Designing a minibinder against a TIGR00725 family protein

How does a small protein grip a surface that is partly oily and partly polar? This site on a bacterial TIGR00725 family protein mixes hydrophobic helix faces with serines and charged loop residues. Covering nonpolar surface is generally favorable, but polar groups stripped of water need new partners.

Target sequence: MRPRLPVAAVVGARSASASALVVAESLGTGLVDAGFRLVTGGMGGVMEAASRGARRSPRWTDGAVVGVLPGLSASDANSFVDIVIPTGMNYARNVIVVAMADVVVALGGGSGTLSEIALAWQHGKPIVALDIGEGWSSRLAGEQLDHRRRDVVHRAGCVGDAVELAARLVGTVEGSRGF

The starting minibinder, 64 residues long: RKGLDFDKTLNALDPAQMRKFLENLLNGYAAAKSEQEFEEAFENAVYEAHQELVREGKLPELKQ

The two are predicted to dock like this:
């Protein structure tokens, strides 16, 4: 039995469409159902919706939702974060979010989400773009971002596929040679 | 850089320009060792992409 849960980071905009928020909530539930610990930047929008969905999973336990905040005040976290990590690192705190993740799942998003996808690419993390037809996650789905990696930002067309793909990618991150 | 709109610039890039932007960004991230260098890497990559679009007449020059 492994002592540490796999970690999925969810990245997306602080301000998102109503449809993106519904998808984000379902994604959070699905990831916790699949046995992931969830990490986000701890703020609103996609981060809050995914955190809320994670809390609604029947498999949720205290500590399942981690929020890594840009500021120094823990009270700035959305209401659904179990473990709040105030950093004061502003946008750069996303290095922590990405480093903690075994897989990064992105949906929607503007330039900040693009930056987080690129950071995950640089750090060698598997990336799932949950393609809802909007944002940089959709625009980069299927793309090899540059030649330093041979893989792609993996496209998923729905929450179920994104969760299954995230779980599969974590199974191949370390030690797997013949799969 | 005053007046740089990240989303406006990035949305105007064609596929080849996006690939160049990503290479610049990823190189900057590989070199960055601090919060400041991380933020500078992203802004610098966007700025260079913006300047290319200005030279092509697709976006106006930044003020100052």
């Amino acid at each position: 039995m492994r002592p540490r849960l796999p970690v999925a980071a969810v990245v997306g905009a602080r301000s998102a469409s109503a449809s993106a928020l519904v998808v984000a909530e379902s994604l959070g539930t699905g990831l916790v159902d699949a046995g992931f610990r969830l990490v986000t930047g701890g703020m609103g929008g996609v981060m809050e919706a995914a955190s809320r969905g994670a809390r609604r999973s029947p498999r949720w336990t205290d500590g399942a939702v981690v929020g890594v905040l840009p500021g120094l005040s823990a009270s700035d976290a959305n209401s659904f974060v179990d473990i709040v990590i105030p950093t004061g690192m502003n946008y750069a705190r996303n290095v922590i979010v990405v480093a903690m993740a075994d897989v990064v799942v992105a949906l929607g998003g503007g330039s900040g989400t693009l930056s987080e996808i690129a950071l995950a690419w640089q750090h060698g993390k598997p990336i799932v773009a949950l393609d809802i037809g909007e944002g940089w996650s959709s625009r980069l789905a299927g793309e090899q971002l540059d030649h330093r990696r041979r893989d792609v930002v993996h496209r998923a067309g729905c929450v179920g596929d994104a969760v299954e793909l995230a779980a599969r990618l974590v199974g191949t991150v370390e030690g797997s040679r013949g799969f | 850089r005053k007046g740089l709109d990240f989303d406006k610039t990035l949305n105007a890039l064609d596929p080849a320009q996006m690939r160049k932007f990503l290479e610049n960004l990823l190189n900057g991230y590989a070199a960055a060792k601090s919060e400041q260098e991380f933020e500078e890497a992203f802004e610098n990559a966007v700025y260079e992409a913006h300047q290319e679009l200005v030279r092509e007449g697709k976006l106006p020059e930044l003020k100052q």

All structures and binding changes here come from computer prediction, and none from laboratory measurement. Each trial mutates the running best, and its mutations carry forward only if the variant ranks higher.

Trial 1. If the binder takes on F38Y, its engagement with the target is predicted to be greatly enhanced. On helix 3, F38 rests against the target's V95 and L119. Tyrosine keeps both and also reaches the target's H123, so its hydroxyl plausibly suits the polar rim of this hydrophobic patch. F38Y carries forward.

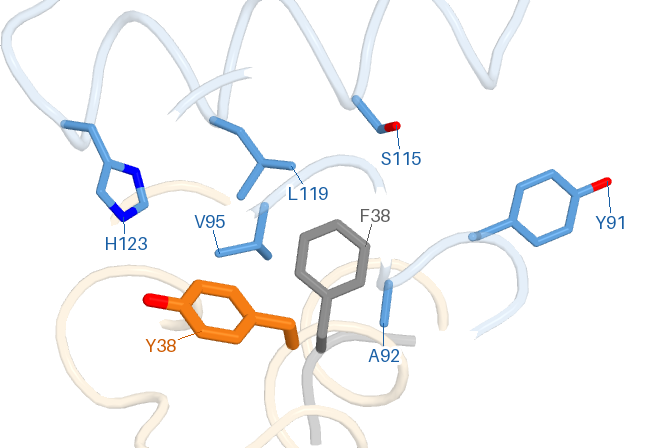
F38Y near target residues V95, L119 and H123, with the old side chain in gray, the new one in orange and the target's residues in blue. The close-ups each come from a single predicted structure, whose polar contacts are dashed; the description keeps to bonds found in a majority of the models.

Trial 2. The N27D variant is built from the running best and is predicted to bind about as well. A hydrogen bond from helix 2 to the target's R148 becomes a salt bridge, whose attraction may be offset by the cost of shedding water. N27 stays.

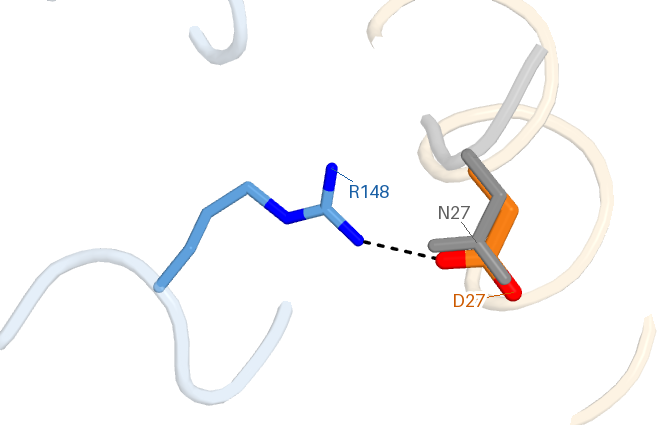
N27D beside the target's R148.

Trial 3. Consider D7N. Relative to the running best, predicted affinity is lowered. On helix 1, D7 hydrogen-bonds to both the backbone and side chain of the target's S111. Asparagine keeps only the backbone bond, which may explain the loss in this design. D7 stays.

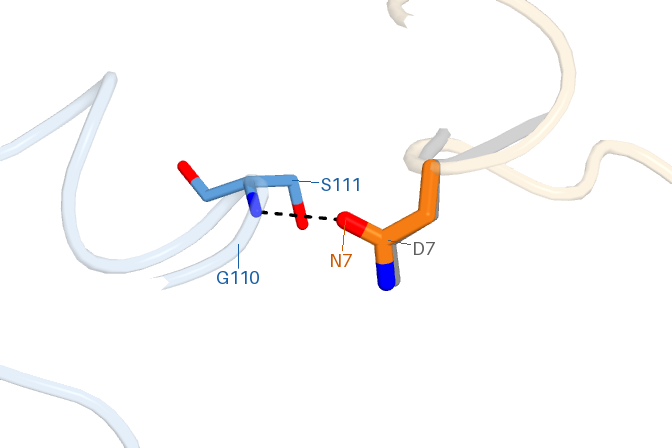
D7N beside the target's G110 and S111.

Trial 4. Introducing L26I/F42I sharply decreases predicted affinity. The binder's L26 lies against the target's A118, W121, L145 and D146, while the binder's F42 covers the target's S111, L114 and S115. The variant cannot be placed reliably. Isoleucine may fit poorly at either position, and both mutations are dropped.

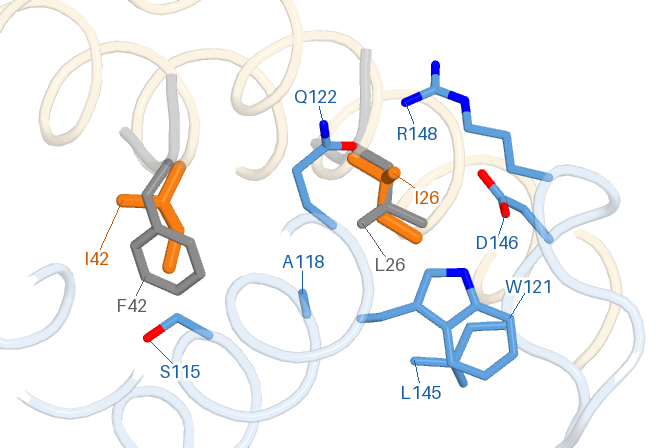
L26I/F42I among target residues including S115, A118, W121 and L145.

Trial 5. With Y29V, engagement is expected to be severely impaired. Y29 extends from helix 2 to the target's A118, L119 and Q122. Valine is probably too short to span that surface, though the variant yields no dependable structure to check. Y29 stays.

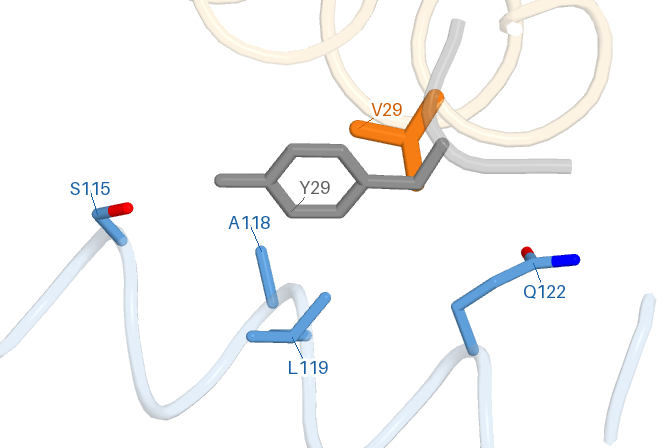
Y29V near the target's A118, L119 and Q122.

Trial 6. The D7F variant is predicted to be a much weaker binder than the running best. Its placement is uncertain, but phenylalanine cannot reproduce aspartate's hydrogen bonds to the target's S111, and its bulk may crowd that spot. The mutation is discarded.

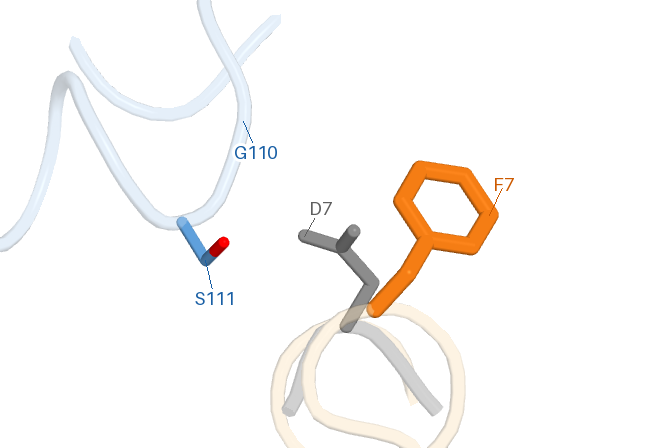
D7F beside the target's G110 and S111.

Trial 7. Consider L10F/Y38Q. Computed affinity falls steeply. In the running best, L10 meets the target's S111 and W136, and the binder's Y38 meets the target's V95, L119 and H123. The variant has no trustworthy bound arrangement. Crowding at position 10, loss of the ring at 38, or both could be responsible. Neither mutation is kept.

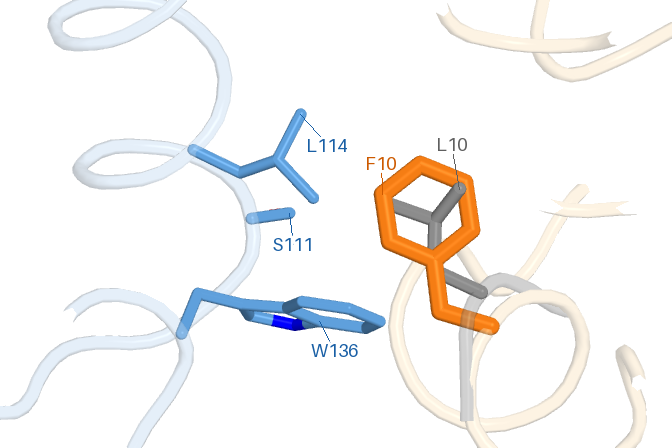
L10F, with the variant laid onto the earlier design's pose, near the target's S111, L114 and W136.

Trial 8. Introducing L26N greatly decreases modelled affinity. The binder's position becomes unclear, so the new contacts are unknown. Asparagine is close to leucine in size but polar, suggesting that the patch around the target's A118, W121 and L145 needs a well-fitted nonpolar partner. L26 stays.

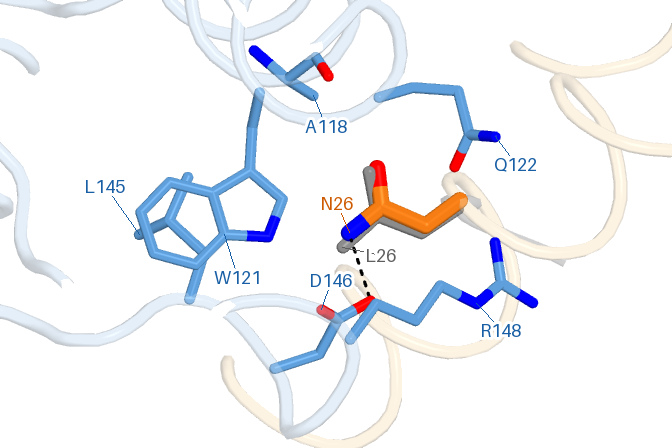
L26N near the target's A118, W121, L145 and D146.

Trial 9. If the binder takes on N27E, its predicted engagement is preserved. Glutamate only grazes the target's R148, where asparagine makes a hydrogen bond, and the binder's R19 gains a bond to the backbone of the target's Q144. As with N27D, negative charge brings no evident benefit. N27 remains.

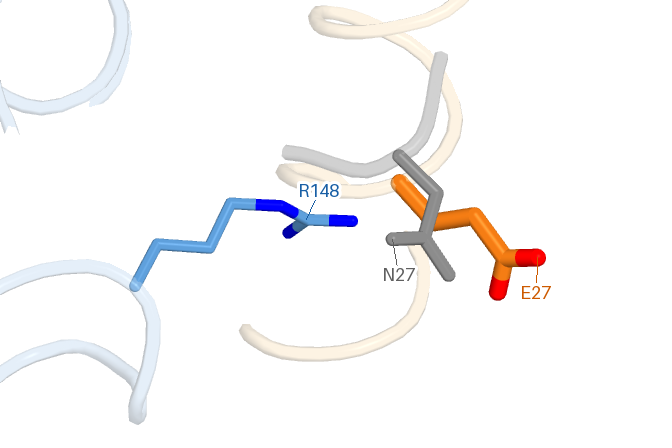
N27E beside the target's R148.

Trial 10. The L25I/E35D variant is predicted to be by far the weaker binder. Position 25 still touches the target's A118, but the shorter D35 loses the target's M89 while keeping A92. New polar contacts from the binder's R19 and Y29 do not make up the difference. Lost reach at 35 or altered shape at 25 could be the cause, and both mutations are dropped.

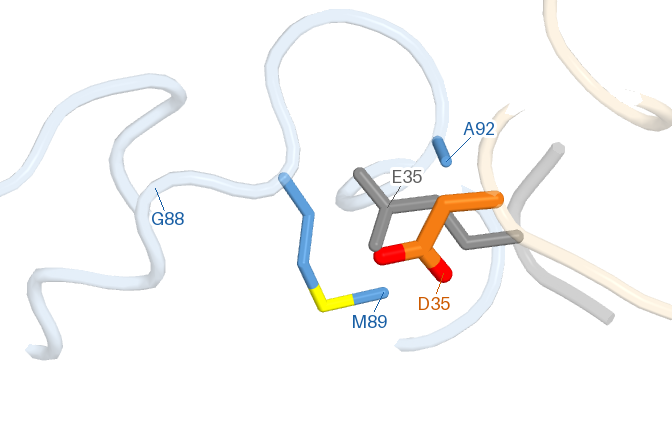
E35D near the target's G88, M89 and A92.

Trial 11. Consider P15K/M18W. Predicted affinity is raised. P15 has no stable target contact, whereas K15 forms a salt bridge with the target's E143. Also on helix 2, W18 keeps methionine's contact with the target's W136 and extends to L140 and E143. The binder's R19 and the backbone of its L13 gain polar contacts too. Charge pairing and broader coverage may both help, and the mutations carry forward together.

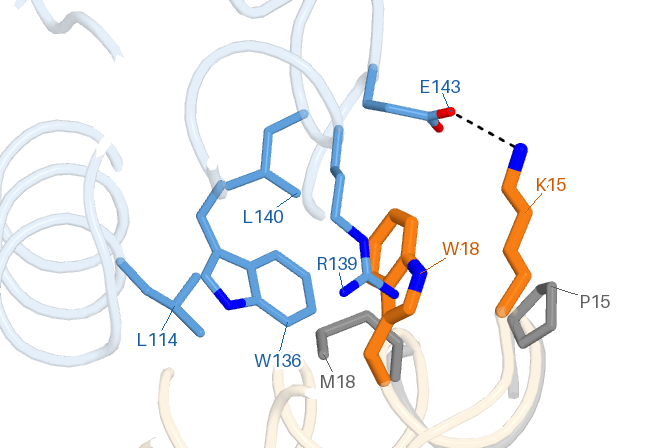
P15K/M18W near the target's W136, R139, L140 and E143.

Trial 12. Introducing F6I sharply decreases computed affinity. Either side chain merely brushes the target's S111, so direct contact does not explain this. Elsewhere, the binder's L10, Y29 and Y38 lose the target's L114, Q122 and H123, respectively, hinting that F6 helps hold the binder's helices in position. F6 stays.

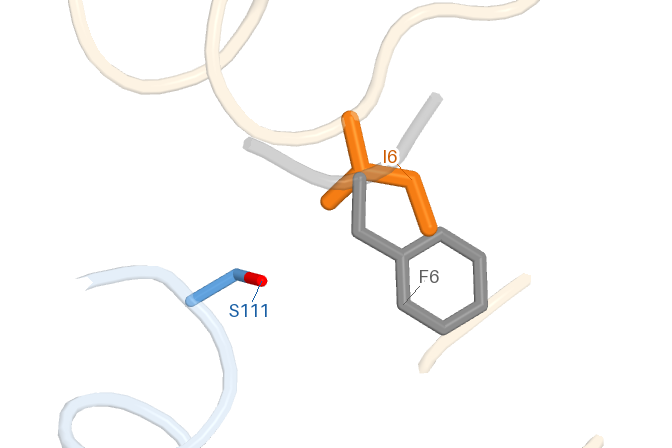
F6I beside the target's S111.

Trial 13. With D7N/F21M, engagement is expected to be preserved. N7 again bonds only to the backbone of the target's S111, and M21 keeps phenylalanine's contact with the target's L114. The binder's F6, L22 and F42 gain contacts, which may offset the cost seen in trial 3, although the running best has also changed since then. Neither mutation is kept.

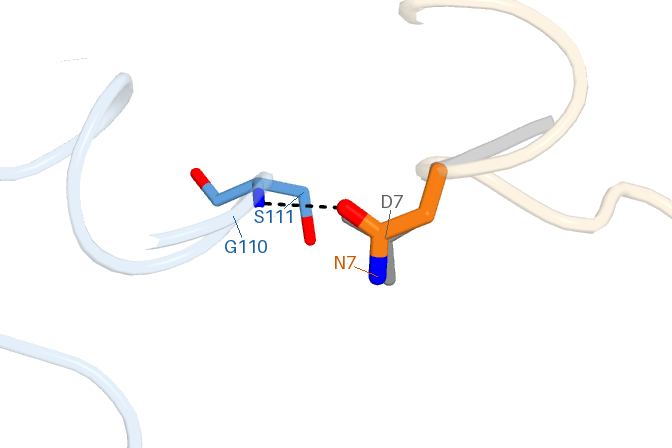
D7N near the target's G110 and S111.

Trial 14. The K15G variant is predicted to bind much more weakly. The salt bridge to the target's E143 disappears, as does the contact between the binder's W18 and that residue, and new contacts elsewhere do not compensate. This supports a role for lysine's charge, though flexible glycine may also loosen helix 2. K15 stays.

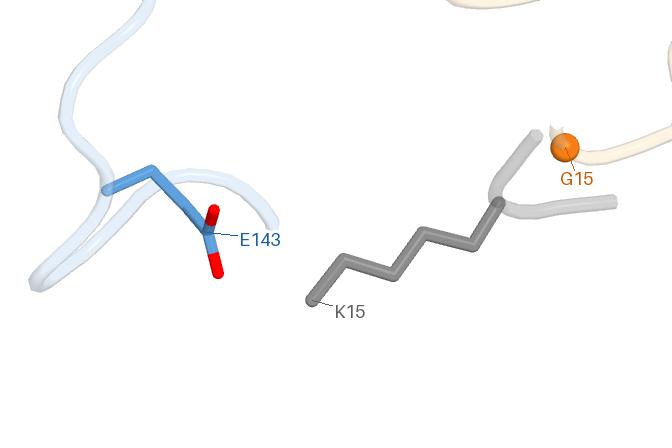
K15G beside the target's E143.

Trial 15. Consider W18Y. Modelled affinity is essentially unchanged. Tyrosine keeps the target's W136 and L140, and trades E143 for contact with R139, including a hydrogen bond to its backbone. Either aromatic side chain seems able to cover this patch. W18 stays.

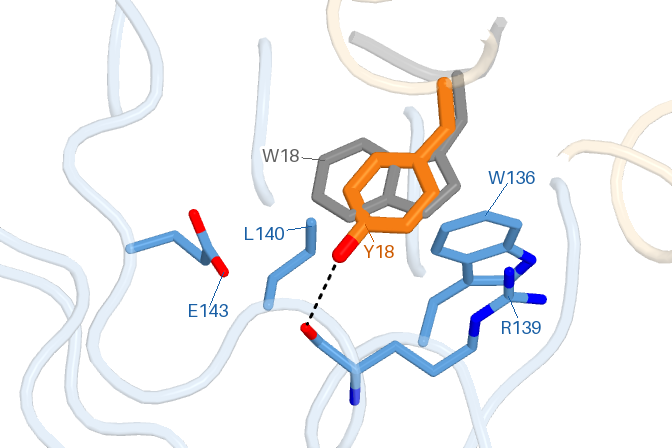
W18Y near the target's W136, R139, L140 and E143.

Trial 16. Introducing F42K greatly decreases predicted affinity. F42 lies over the target's S111 and S115, while lysine retains only S115, and the binder's Y29, Y38 and E39 lose contacts too. Although serines are polar, a broad ring apparently fits here better than a flexible, charged chain. F42 stays.

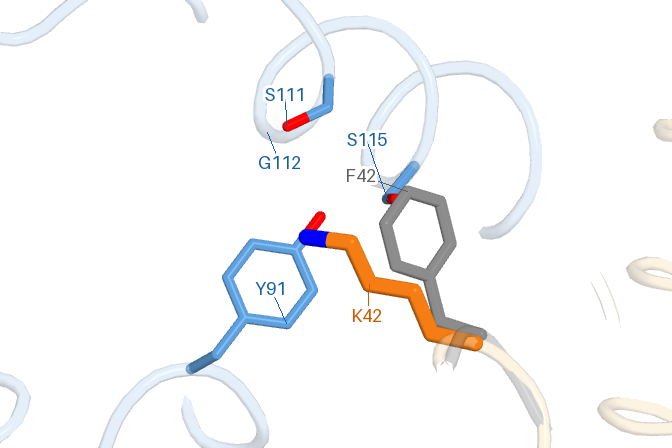
F42K near the target's Y91, S111 and S115.

Trial 17. If the binder takes on E39D, its predicted engagement holds steady. The shorter side chain nearly withdraws from the target's Y91 and A92, and the binder's Y38 loses the target's H123. These contacts seem dispensable here, so touching H123 may not be the whole story behind trial 1. E39 stays.

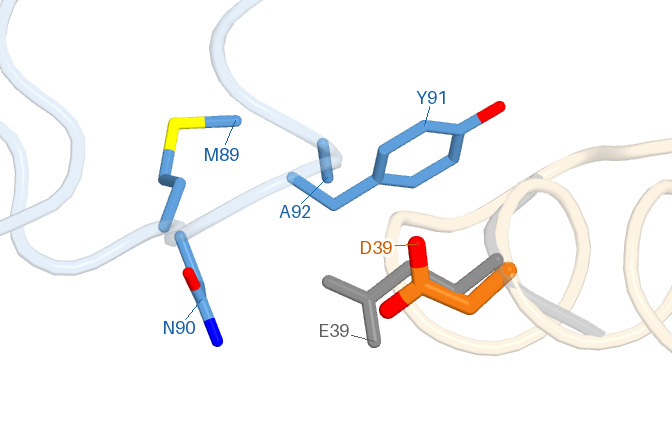
E39D near the target's Y91 and A92.

Trial 18. The E35F variant is predicted to be the stronger binder. Glutamate sits against the target's M89 and A92, whereas phenylalanine meets M89, V95 and I96. A nonpolar ring plausibly matches this hydrophobic cluster better, even though the binder's E39 loses the target's Y91 and A92. E35F is kept.

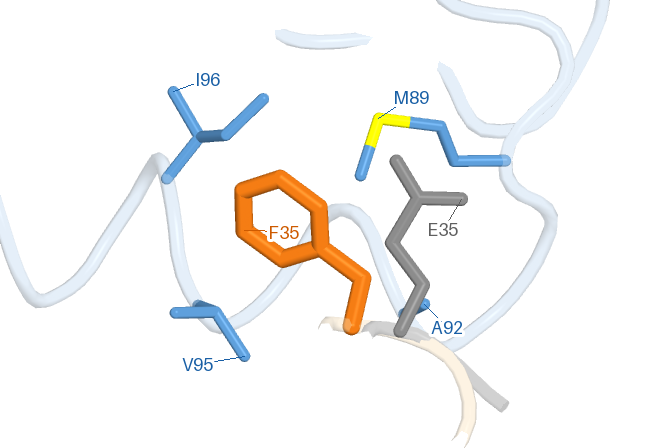
E35F near the target's M89, A92, V95 and I96.

The best design overall carries P15K/M18W/E35F/F38Y. It ranks far above the start, and its interface is predicted with confidence.

Final sequence: RKGLDFDKTLNALDKAQWRKFLENLLNGYAAAKSFQEYEEAFENAVYEAHQELVREGKLPELKQ

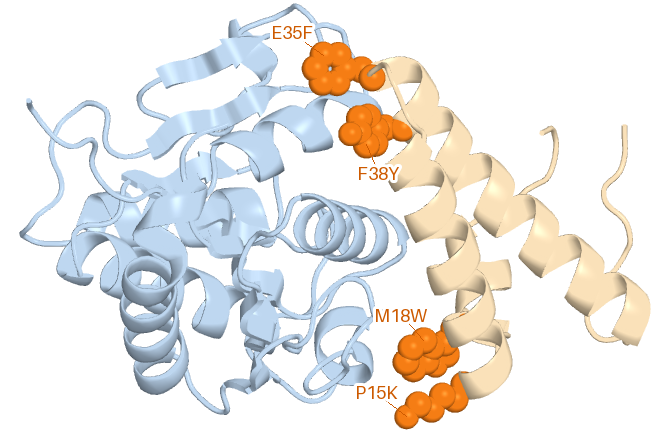
The final complex, with the target in pale blue, the binder in pale orange and side chains that differ from the start as orange spheres.

What does this target want from a binder? The predictions favor a well-fitted hydrophobic center. On helix 2, leucine at 26 and tyrosine at 29 cover the surface around the target's A118. On helix 3, aromatic rings do best: phenylalanine at 35 for the target's M89, V95 and I96, tyrosine at 38, which hydrogen-bonds to the target's H123 in the final model, and phenylalanine at 42 over the target's serines.

Around that center, they favor aspartate at 7 for the target's S111, lysine at 15 for its E143, and tryptophan or tyrosine at 18 for its W136 and L140. Binder positions 27 and 39 tolerate the conservative polar swaps tried. The predictions argue against shrinking the binder's Y29, putting asparagine at 26 or lysine at 42, removing the polar side chains at 7 and 15, or treating a residue like F6 as expendable because it makes little contact with the target.